Designing an antibody Fv against small, acid-soluble spore protein H

The target was small, acid-soluble spore protein H from Bacillales, or possibly one domain of it: MDTRRAQEIIDSPVMINVTHQGVPIYIKDVDPDRETATIYPMDDTGNEQEVDVNALIENAEQNRPH

The binder began as this Fv: VH: EVQLQESGAELVRPGTSVKMSCKAAGYTFTSYWIGWVKQRPGHGLEWIGDIYPKNGRTNYNEKFKGKATLTADTSSSTAYMQLSSLTSEDSALYYCARIAKQPGGGFDYWGQGTLVTVSA VL: DIVMTQSPASLSASVGETVTITCRASENIINALTWYQQKQGKSPQLLVYNANNLDEGVPSRFSGSGSGTQFSLKINSLQPEDFGSYYCQHRFYLPATFGTGTKLEIK

In silico complex, binder last:
Amino acid sequence: MDTRRAQEIIDSPVMINVTHQGVPIYIKDVDPDRETATIYPMDDTGNEQEVDVNALIENAEQNRPH
Amino acid sequence: EVQLQESGAELVRPGTSVKMSCKAAGYTFTSYWIGWVKQRPGHGLEWIGDIYPKNGRTNYNEKFKGKATLTADTSSSTAYMQLSSLTSEDSALYYCARIAKQPGGGFDYWGQGTLVTVSA
Amino acid sequence: DIVMTQSPASLSASVGETVTITCRASENIINALTWYQQKQGKSPQLLVYNANNLDEGVPSRFSGSGSGTQFSLKINSLQPEDFGSYYCQHRFYLPATFGTGTKLEIK
């Protein structure tokens, strides 16, 4: 995804499922100048890392619209 | 300190409308969704809808479409909810609340509530 | 719509006891589950977000657990200030419905 979408997900009033290399993660912050995001695994919130925002995948099949 | 100050109690007649306010302080008003919640004795909490003040975007619970209208005034840092065509079922305590950003995502700060009483 | 069911509806316990309140979702919500505390005559307050993360300033005697459809809020060593009503809410998709509520009373 791009930095604009990553920021929309951070600001979303509902949960949006995102993965990094197949692992479900939270997006903590986005740096639009570096095109990076600070992320951490849903099940290990102490394990922060900075990744390329383009490596983040929004999985529409896991996000159920109503 | 984050604060949400709601307008005072309303005593109104059936068939009329009421507009209540939620004034925000202590944070960037345009950067957070504001949600509205109805509470009646015996009915728990009901989500009405939310609004994003930066662009006025709204989401409504289908149950409250046509009943509730959400607006925001960024110049006064105030969110509003209007309830139309009031009936006795609209008598309730109405909260506004800020929606935390990810990873949070819950209502992290709440107003004190606006009591609406609809009486013939 | 996802139906959120809490159990028990009411509970009486003594100071110093450990209590557990449960919340069940009618669909898989992963971990999009929030817990609120509402003391009598007061607004709700956030306790736990994303099933198991304590909000800032919440005492460590509170803990959240669960995922999918089954969630729990545990209060270790119950204190007098802990009585009131507890609500879960999902934020998995809209409408973001609340649980039926659990009233915790002190004996």

The site on the target comprised helical Ile9 to Asp11, loop residues Ser12 to Met15, Asn17, Met42 and Arg64, and strand residues Tyr26 and Tyr40. Numbering runs sequentially along each chain, not by an antibody scheme. Nothing was assayed, so every structure and effect on binding here is a prediction.

Round 1 swapped heavy-chain Trp33 to Arg. The tryptophan had hydrogen-bonded to the backbone of target Asp11 and rested against target Pro13. Given this swap, the model expected far weaker binding, and it was dropped. No reliable complex emerged; a flexible, charged chain was probably a poor substitute for a broad ring against proline.

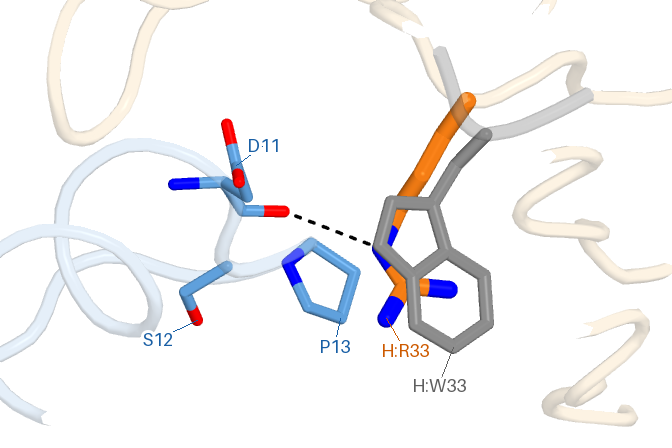
Heavy-chain Trp33 to Arg, old side chain gray and new orange, with target Asp11, Ser12 and Pro13 in blue. Here and below, any dashes link polar atoms that lie close in one sampled model; the discussion ignores those that don't recur across predictions.

Round 2 swapped light-chain Asn53 to Thr, at a position with no lasting target contact. Put simply, predicted binding stayed about the same, and Asn remained. Threonine also failed to engage the target, which likely explained the indifference.

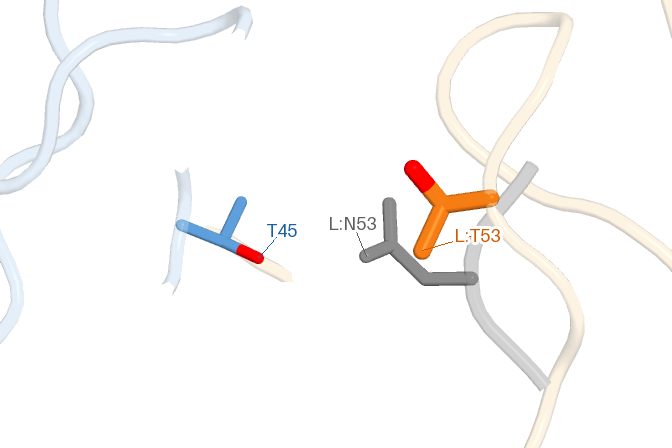
Light-chain Asn53 to Thr, with target Thr45.

Round 3 swapped light-chain Asn31 to Leu, Asn50 to Tyr, Arg91 to Leu and Tyr93 to Trp. Both asparagines had met target Tyr26, the first through a hydrogen bond. The arginine had bonded to the backbone of target Pro13 and Met15, and the tyrosine had lain against target Arg64. Against the running best, computed binding was worse, and the set was discarded. The model could not place this variant with confidence. Leucine side chains cannot hydrogen-bond, which may have mattered, but no swap could be singled out.

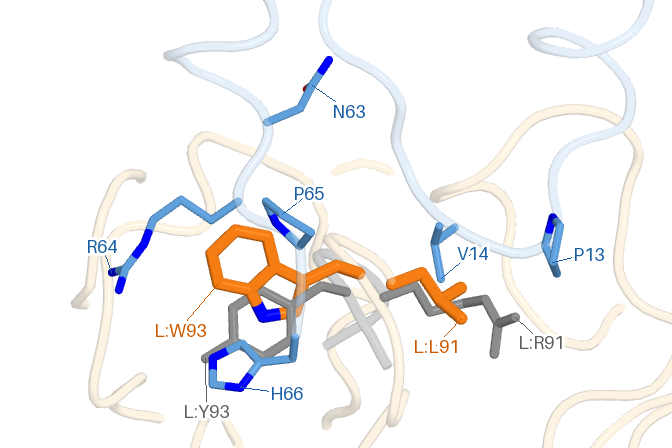
Light-chain Tyr93 to Trp and Arg91 to Leu, overlaid on the earlier pose, with target Pro13, Val14 and Asn63 through His66.

Round 4 swapped heavy-chain Pro103 to Met, with light-chain Asn50 to Tyr and Leu94 to Ala. The proline had touched target Tyr26 and Tyr40, the asparagine target Tyr26, and the leucine target Val14. The mutant was expected to bind about as avidly as the running best and was not kept. The new tyrosine lay against target Met15 and Tyr26, while the methionine held no contact and the alanine only grazed target Val14. Gains and losses may have cancelled.

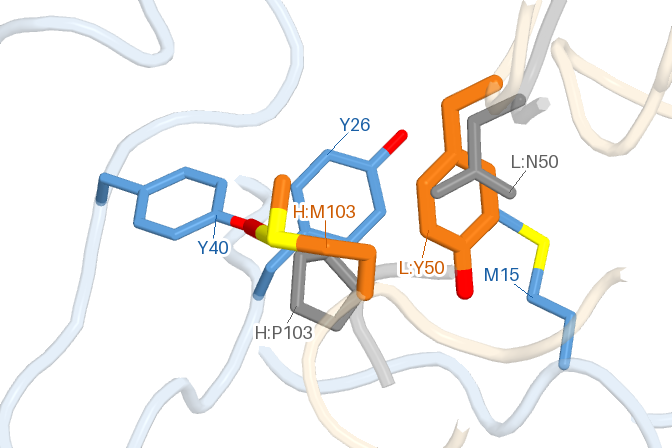
Heavy-chain Pro103 to Met and light-chain Asn50 to Tyr, with target Met15, Tyr26 and Tyr40.

Round 5 swapped heavy-chain Trp33 to Gly and light-chain Leu94 to Ile. The tryptophan had engaged target Asp11 and Pro13, and the leucine target Val14. The predicted call was greatly reduced binding, so neither stayed. No dependable pose formed. Removing the whole ring seemed a likelier cause than exchanging leucine for its isomer.

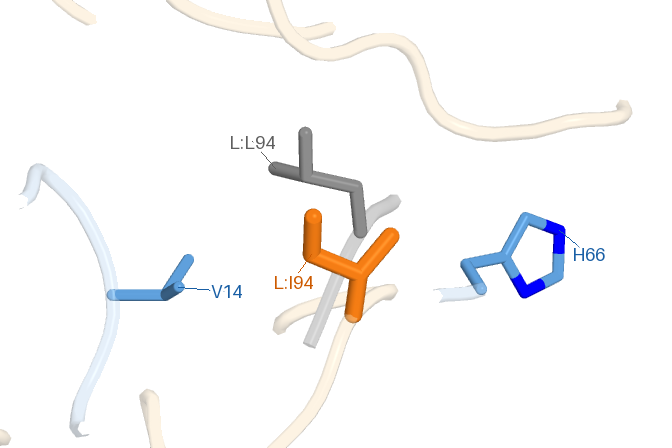
Light-chain Leu94 to Ile, with target Val14 and His66.

Round 6 swapped heavy-chain Trp33 to Ser, beside target Asp11 and Pro13, with light-chain Glu27 to Leu and Ala32 to Met. The glutamate had formed a salt bridge with target Arg64, and the alanine had sat against target Met15. The model flagged the set as probably far looser than the running best, which stood. The binding mode was unresolved; the missing ring, lost charge pair or added bulk could each have contributed.

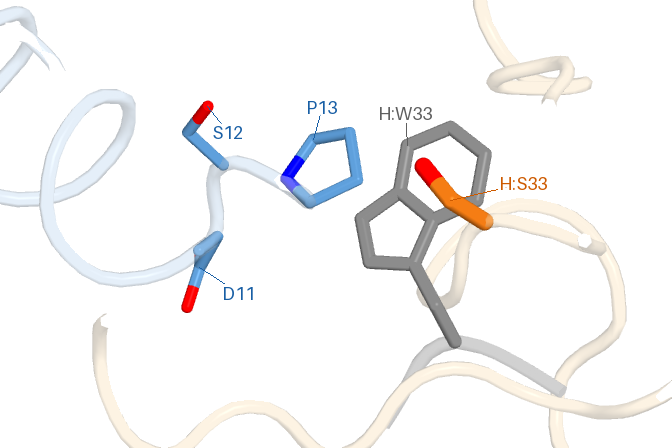
Heavy-chain Trp33 to Ser, with target Asp11, Ser12 and Pro13.

Round 7 swapped heavy-chain Ile99 to Gly, with light-chain Glu27 to Asp, Asn31 to Thr and Tyr93 to Met. The originals had contacted target Pro13, Arg64, Tyr26 and Arg64, respectively. Given these swaps, the model expected diminished binding, and none was retained. With no trustworthy structure, the idea that smaller side chains fell short of their partners remained a guess.

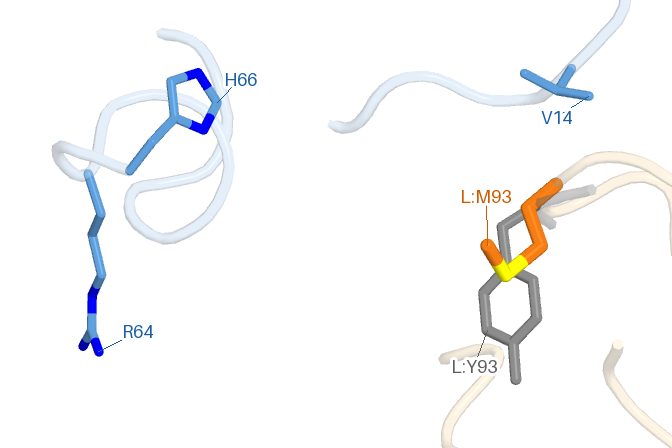
Light-chain Tyr93 to Met, with target Val14, Arg64 and His66.

Round 8 swapped heavy-chain Asn59 to Gly and Gln102 to Tyr, with light-chain Phe92 to Leu. The asparagine had skimmed target Pro13, and the phenylalanine had covered target Met15. The glutamine had touched target Ile10 and Tyr26, sharing a backbone hydrogen bond with the former. In short, the variant was predicted to stick about as before and was set aside. Both heavy-chain positions disengaged, but the leucine still met target Met15 and light-chain Ile30 picked up target Met42, perhaps compensating.

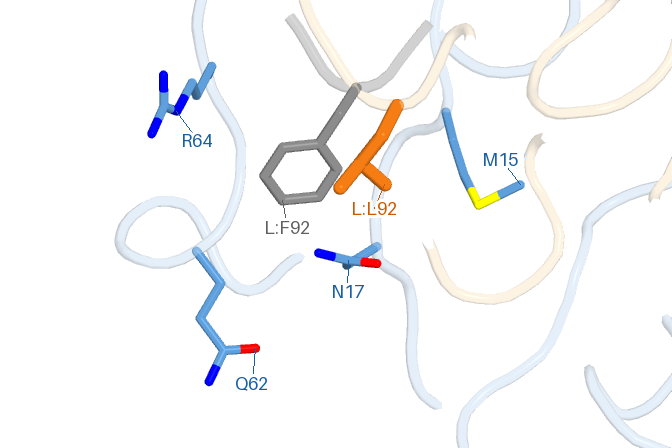
Light-chain Phe92 to Leu, with target Met15, Asn17, Gln62 and Arg64.

Round 9 swapped heavy-chain Arg57 to Ile and Lys101 to Ser, with light-chain Ile30 to Gly and Leu94 to Tyr. The arginine had no stable partner, the lysine had paired with target Asp11, and the light-chain residues had touched target Met15 and Val14, respectively. Modelled binding came out worse than for the running best, which stayed. No convincing pose was found; losing the salt bridge and the methionine contact was a plausible cause.

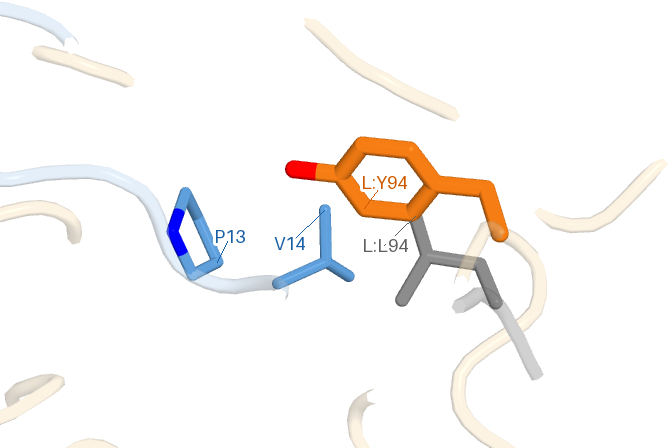
Light-chain Leu94 to Tyr, with target Pro13 and Val14.

Round 10 swapped heavy-chain Trp33 to Val and Lys101 to His. Both originals had bonded to target Asp11, with the tryptophan also covering target Pro13. The mutant was expected to bind less avidly than the running best and was dropped. Its placement was uncertain, but valine's side chain cannot hydrogen-bond and histidine is mostly neutral, so both links to the aspartate probably suffered.

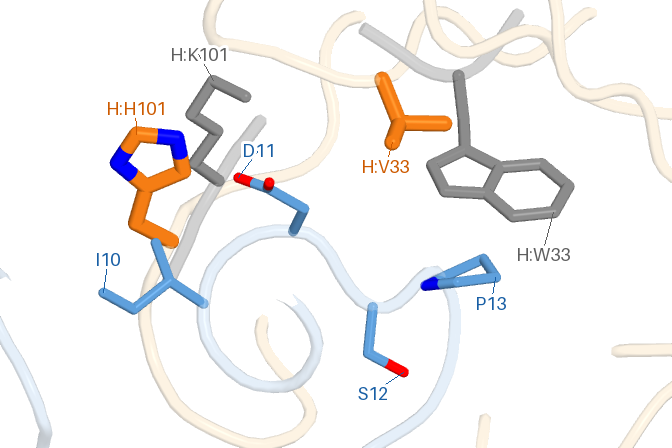
Heavy-chain Trp33 to Val and Lys101 to His, with target Ile10 through Pro13.

Round 11 swapped heavy-chain Tyr52 to Trp, where the tyrosine had only brushed target Asp11. The predicted call was enhanced binding, and this became the running best. Tryptophan packed against target Asp11, suggesting that its larger ring closed a gap. As the only swap, it could take the credit.

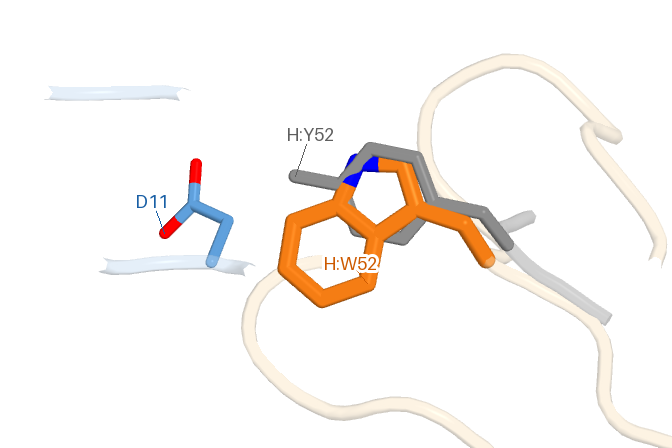
Heavy-chain Tyr52 to Trp, with target Asp11.

Round 12 swapped heavy-chain Ile99 to Arg and light-chain Ala32 to Phe. The isoleucine by then only grazed target Pro13, while the alanine sat against target Met15. The model flagged the pair as probably much looser than the running best, and it was rejected. No credible complex appeared. Either larger side chain may have crowded the target loop, and arginine may also have buried a charge.

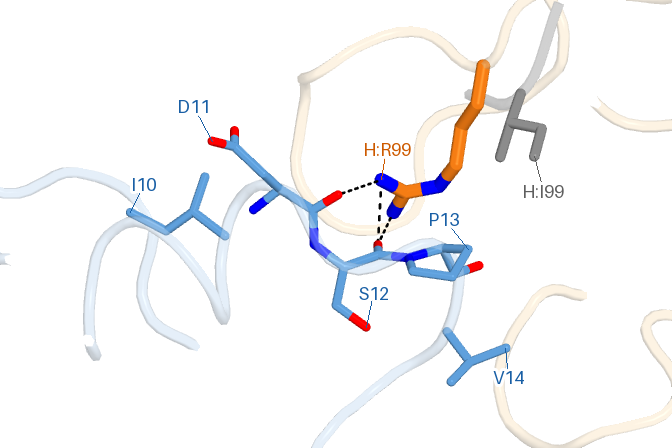
Heavy-chain Ile99 to Arg, with target Ile10 through Val14.

Round 13 swapped light-chain Arg91 to Ala, Phe92 to Tyr and Leu94 to Tyr. The arginine had bonded to the backbone of target Pro13 and Met15, while the others had touched target Met15 and Val14, respectively. Given these swaps, the model expected improved binding, and all three were carried forward.

The alanine lost the bond to target Pro13 but kept the one to target Met15, which needed only backbone atoms. Light-chain Tyr92 stayed on that methionine, and light-chain Tyr94 spanned target Pro13 and Val14. Heavy-chain Asp50 also reached the proline, while light-chain Tyr93 left target Arg64. Broader coverage of the loop may have outweighed the losses. The same Leu94 to Tyr had appeared in round 9, suggesting that its companions caused that decline.

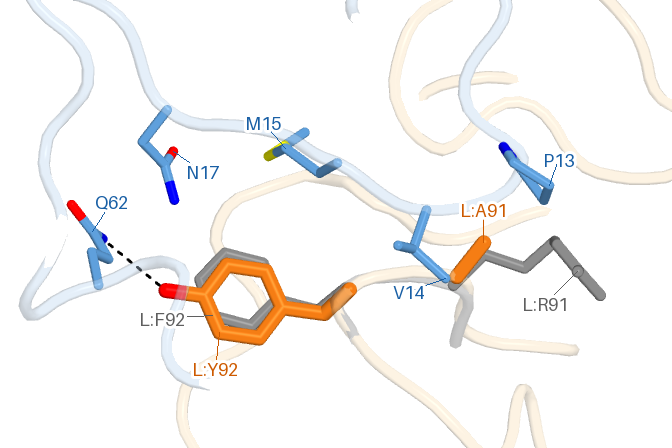
Light-chain Phe92 to Tyr and Arg91 to Ala, with target Pro13, Val14, Met15, Asn17 and Gln62.

Round 14 swapped light-chain Asn31 to Ser and Tyr92 to Ser. The asparagine had hydrogen-bonded to target Tyr26, and the tyrosine had covered target Met15. Put simply, the pair was predicted to make the binder stick more tightly, and it joined the running best. Both serines made only glancing contacts, which did not explain the gain. However, the pose shifted: heavy-chain Lys101 settled against target Ile10 and Asp11, and heavy-chain Gln102 regained its backbone bond to target Ile10. The smaller residues may have let the heavy chain seat better.

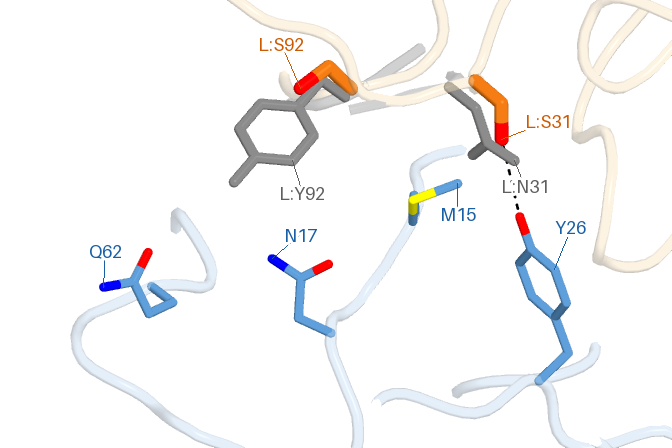
Light-chain Tyr92 to Ser and Asn31 to Ser, with target Met15, Asn17, Tyr26 and Gln62.

Round 15 swapped heavy-chain Asp50 to Glu, with light-chain Ile30 to Phe and Tyr94 to Asn. The aspartate had touched target Pro13, the isoleucine target Met15, and the tyrosine target Pro13, Val14 and His66. Relative to the running best, computed binding was far worse, and the set was discarded. The model settled on no clear pose. Crowding by the two larger residues or loss of the tyrosine ring could have been responsible.

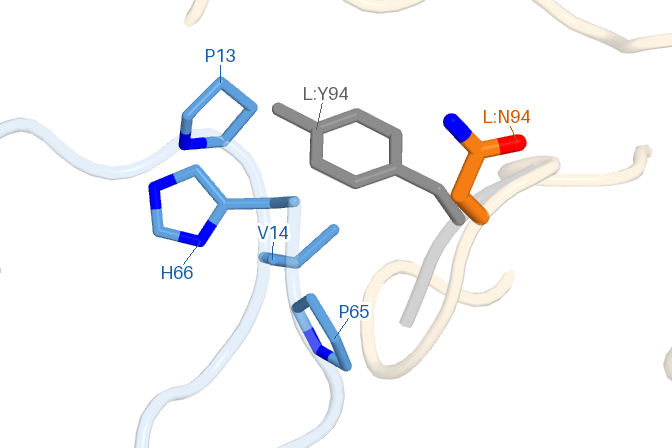
Light-chain Tyr94 to Asn, overlaid on the earlier pose, with target Pro13, Val14, Pro65 and His66.

Round 16 swapped heavy-chain Lys54 to Glu and Gly106 to Ser, with light-chain Ser92 to Tyr and Tyr93 to Gln. Neither heavy-chain residue had a persistent contact. The light-chain serine had skimmed target Val14 and Met15, and the tyrosine was again against target Arg64. The mutant was expected to bind more avidly than the running best and replaced it. The restored tyrosine met target Met15 and Arg64, and the glutamine both touched and hydrogen-bonded to that arginine. The heavy-chain pair still made no regular contact, so the light-chain swaps were the likelier cause, though none was isolated.

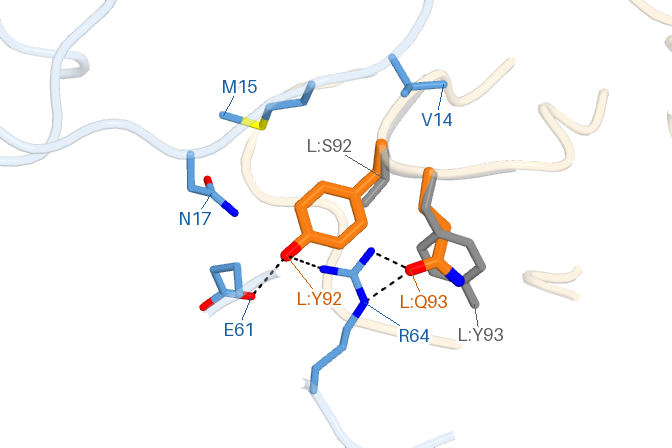
Light-chain Ser92 to Tyr and Tyr93 to Gln, with target Val14, Met15, Asn17, Glu61 and Arg64.

That design was the best overall, with predicted binding far better than at the start. It carried heavy-chain Trp52, Glu54 and Ser106, and light-chain Ser31, Ala91, Tyr92, Gln93 and Tyr94: VH: EVQLQESGAELVRPGTSVKMSCKAAGYTFTSYWIGWVKQRPGHGLEWIGDIWPENGRTNYNEKFKGKATLTADTSSSTAYMQLSSLTSEDSALYYCARIAKQPGGSFDYWGQGTLVTVSA VL: DIVMTQSPASLSASVGETVTITCRASENIISALTWYQQKQGKSPQLLVYNANNLDEGVPSRFSGSGSGTQFSLKINSLQPEDFGSYYCQHAYQYPATFGTGTKLEIK

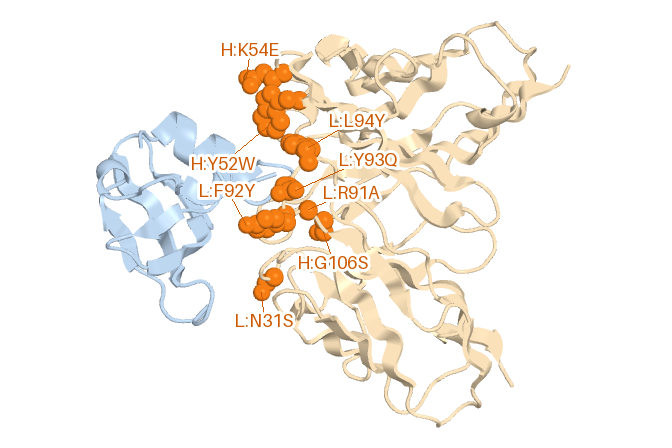
The final complex, target pale blue and binder pale orange, with side chains that differ from the start as orange spheres.

The predictions favored a binder that enclosed target Ile10 through Met15. On the heavy chain, that meant broad rings at Trp33 and Trp52, a positive Lys101 facing target Asp11, and a backbone bond from Gln102. On the light chain, it meant Tyr94 over target Pro13 and Val14, with Ile30, a small Ala32 and Tyr92 around target Met15, although position 92 also accepted Leu and Ser in combination. Light-chain position 91 could be small while keeping its backbone bond, and a polar Gln93 suited target Arg64.

The predictions disfavored every variant that replaced heavy-chain Trp33, Ile99 or Lys101, or light-chain Glu27, Ile30 or Ala32. Of these, only heavy-chain Trp33 was changed alone, making its loss the clearest thing to avoid.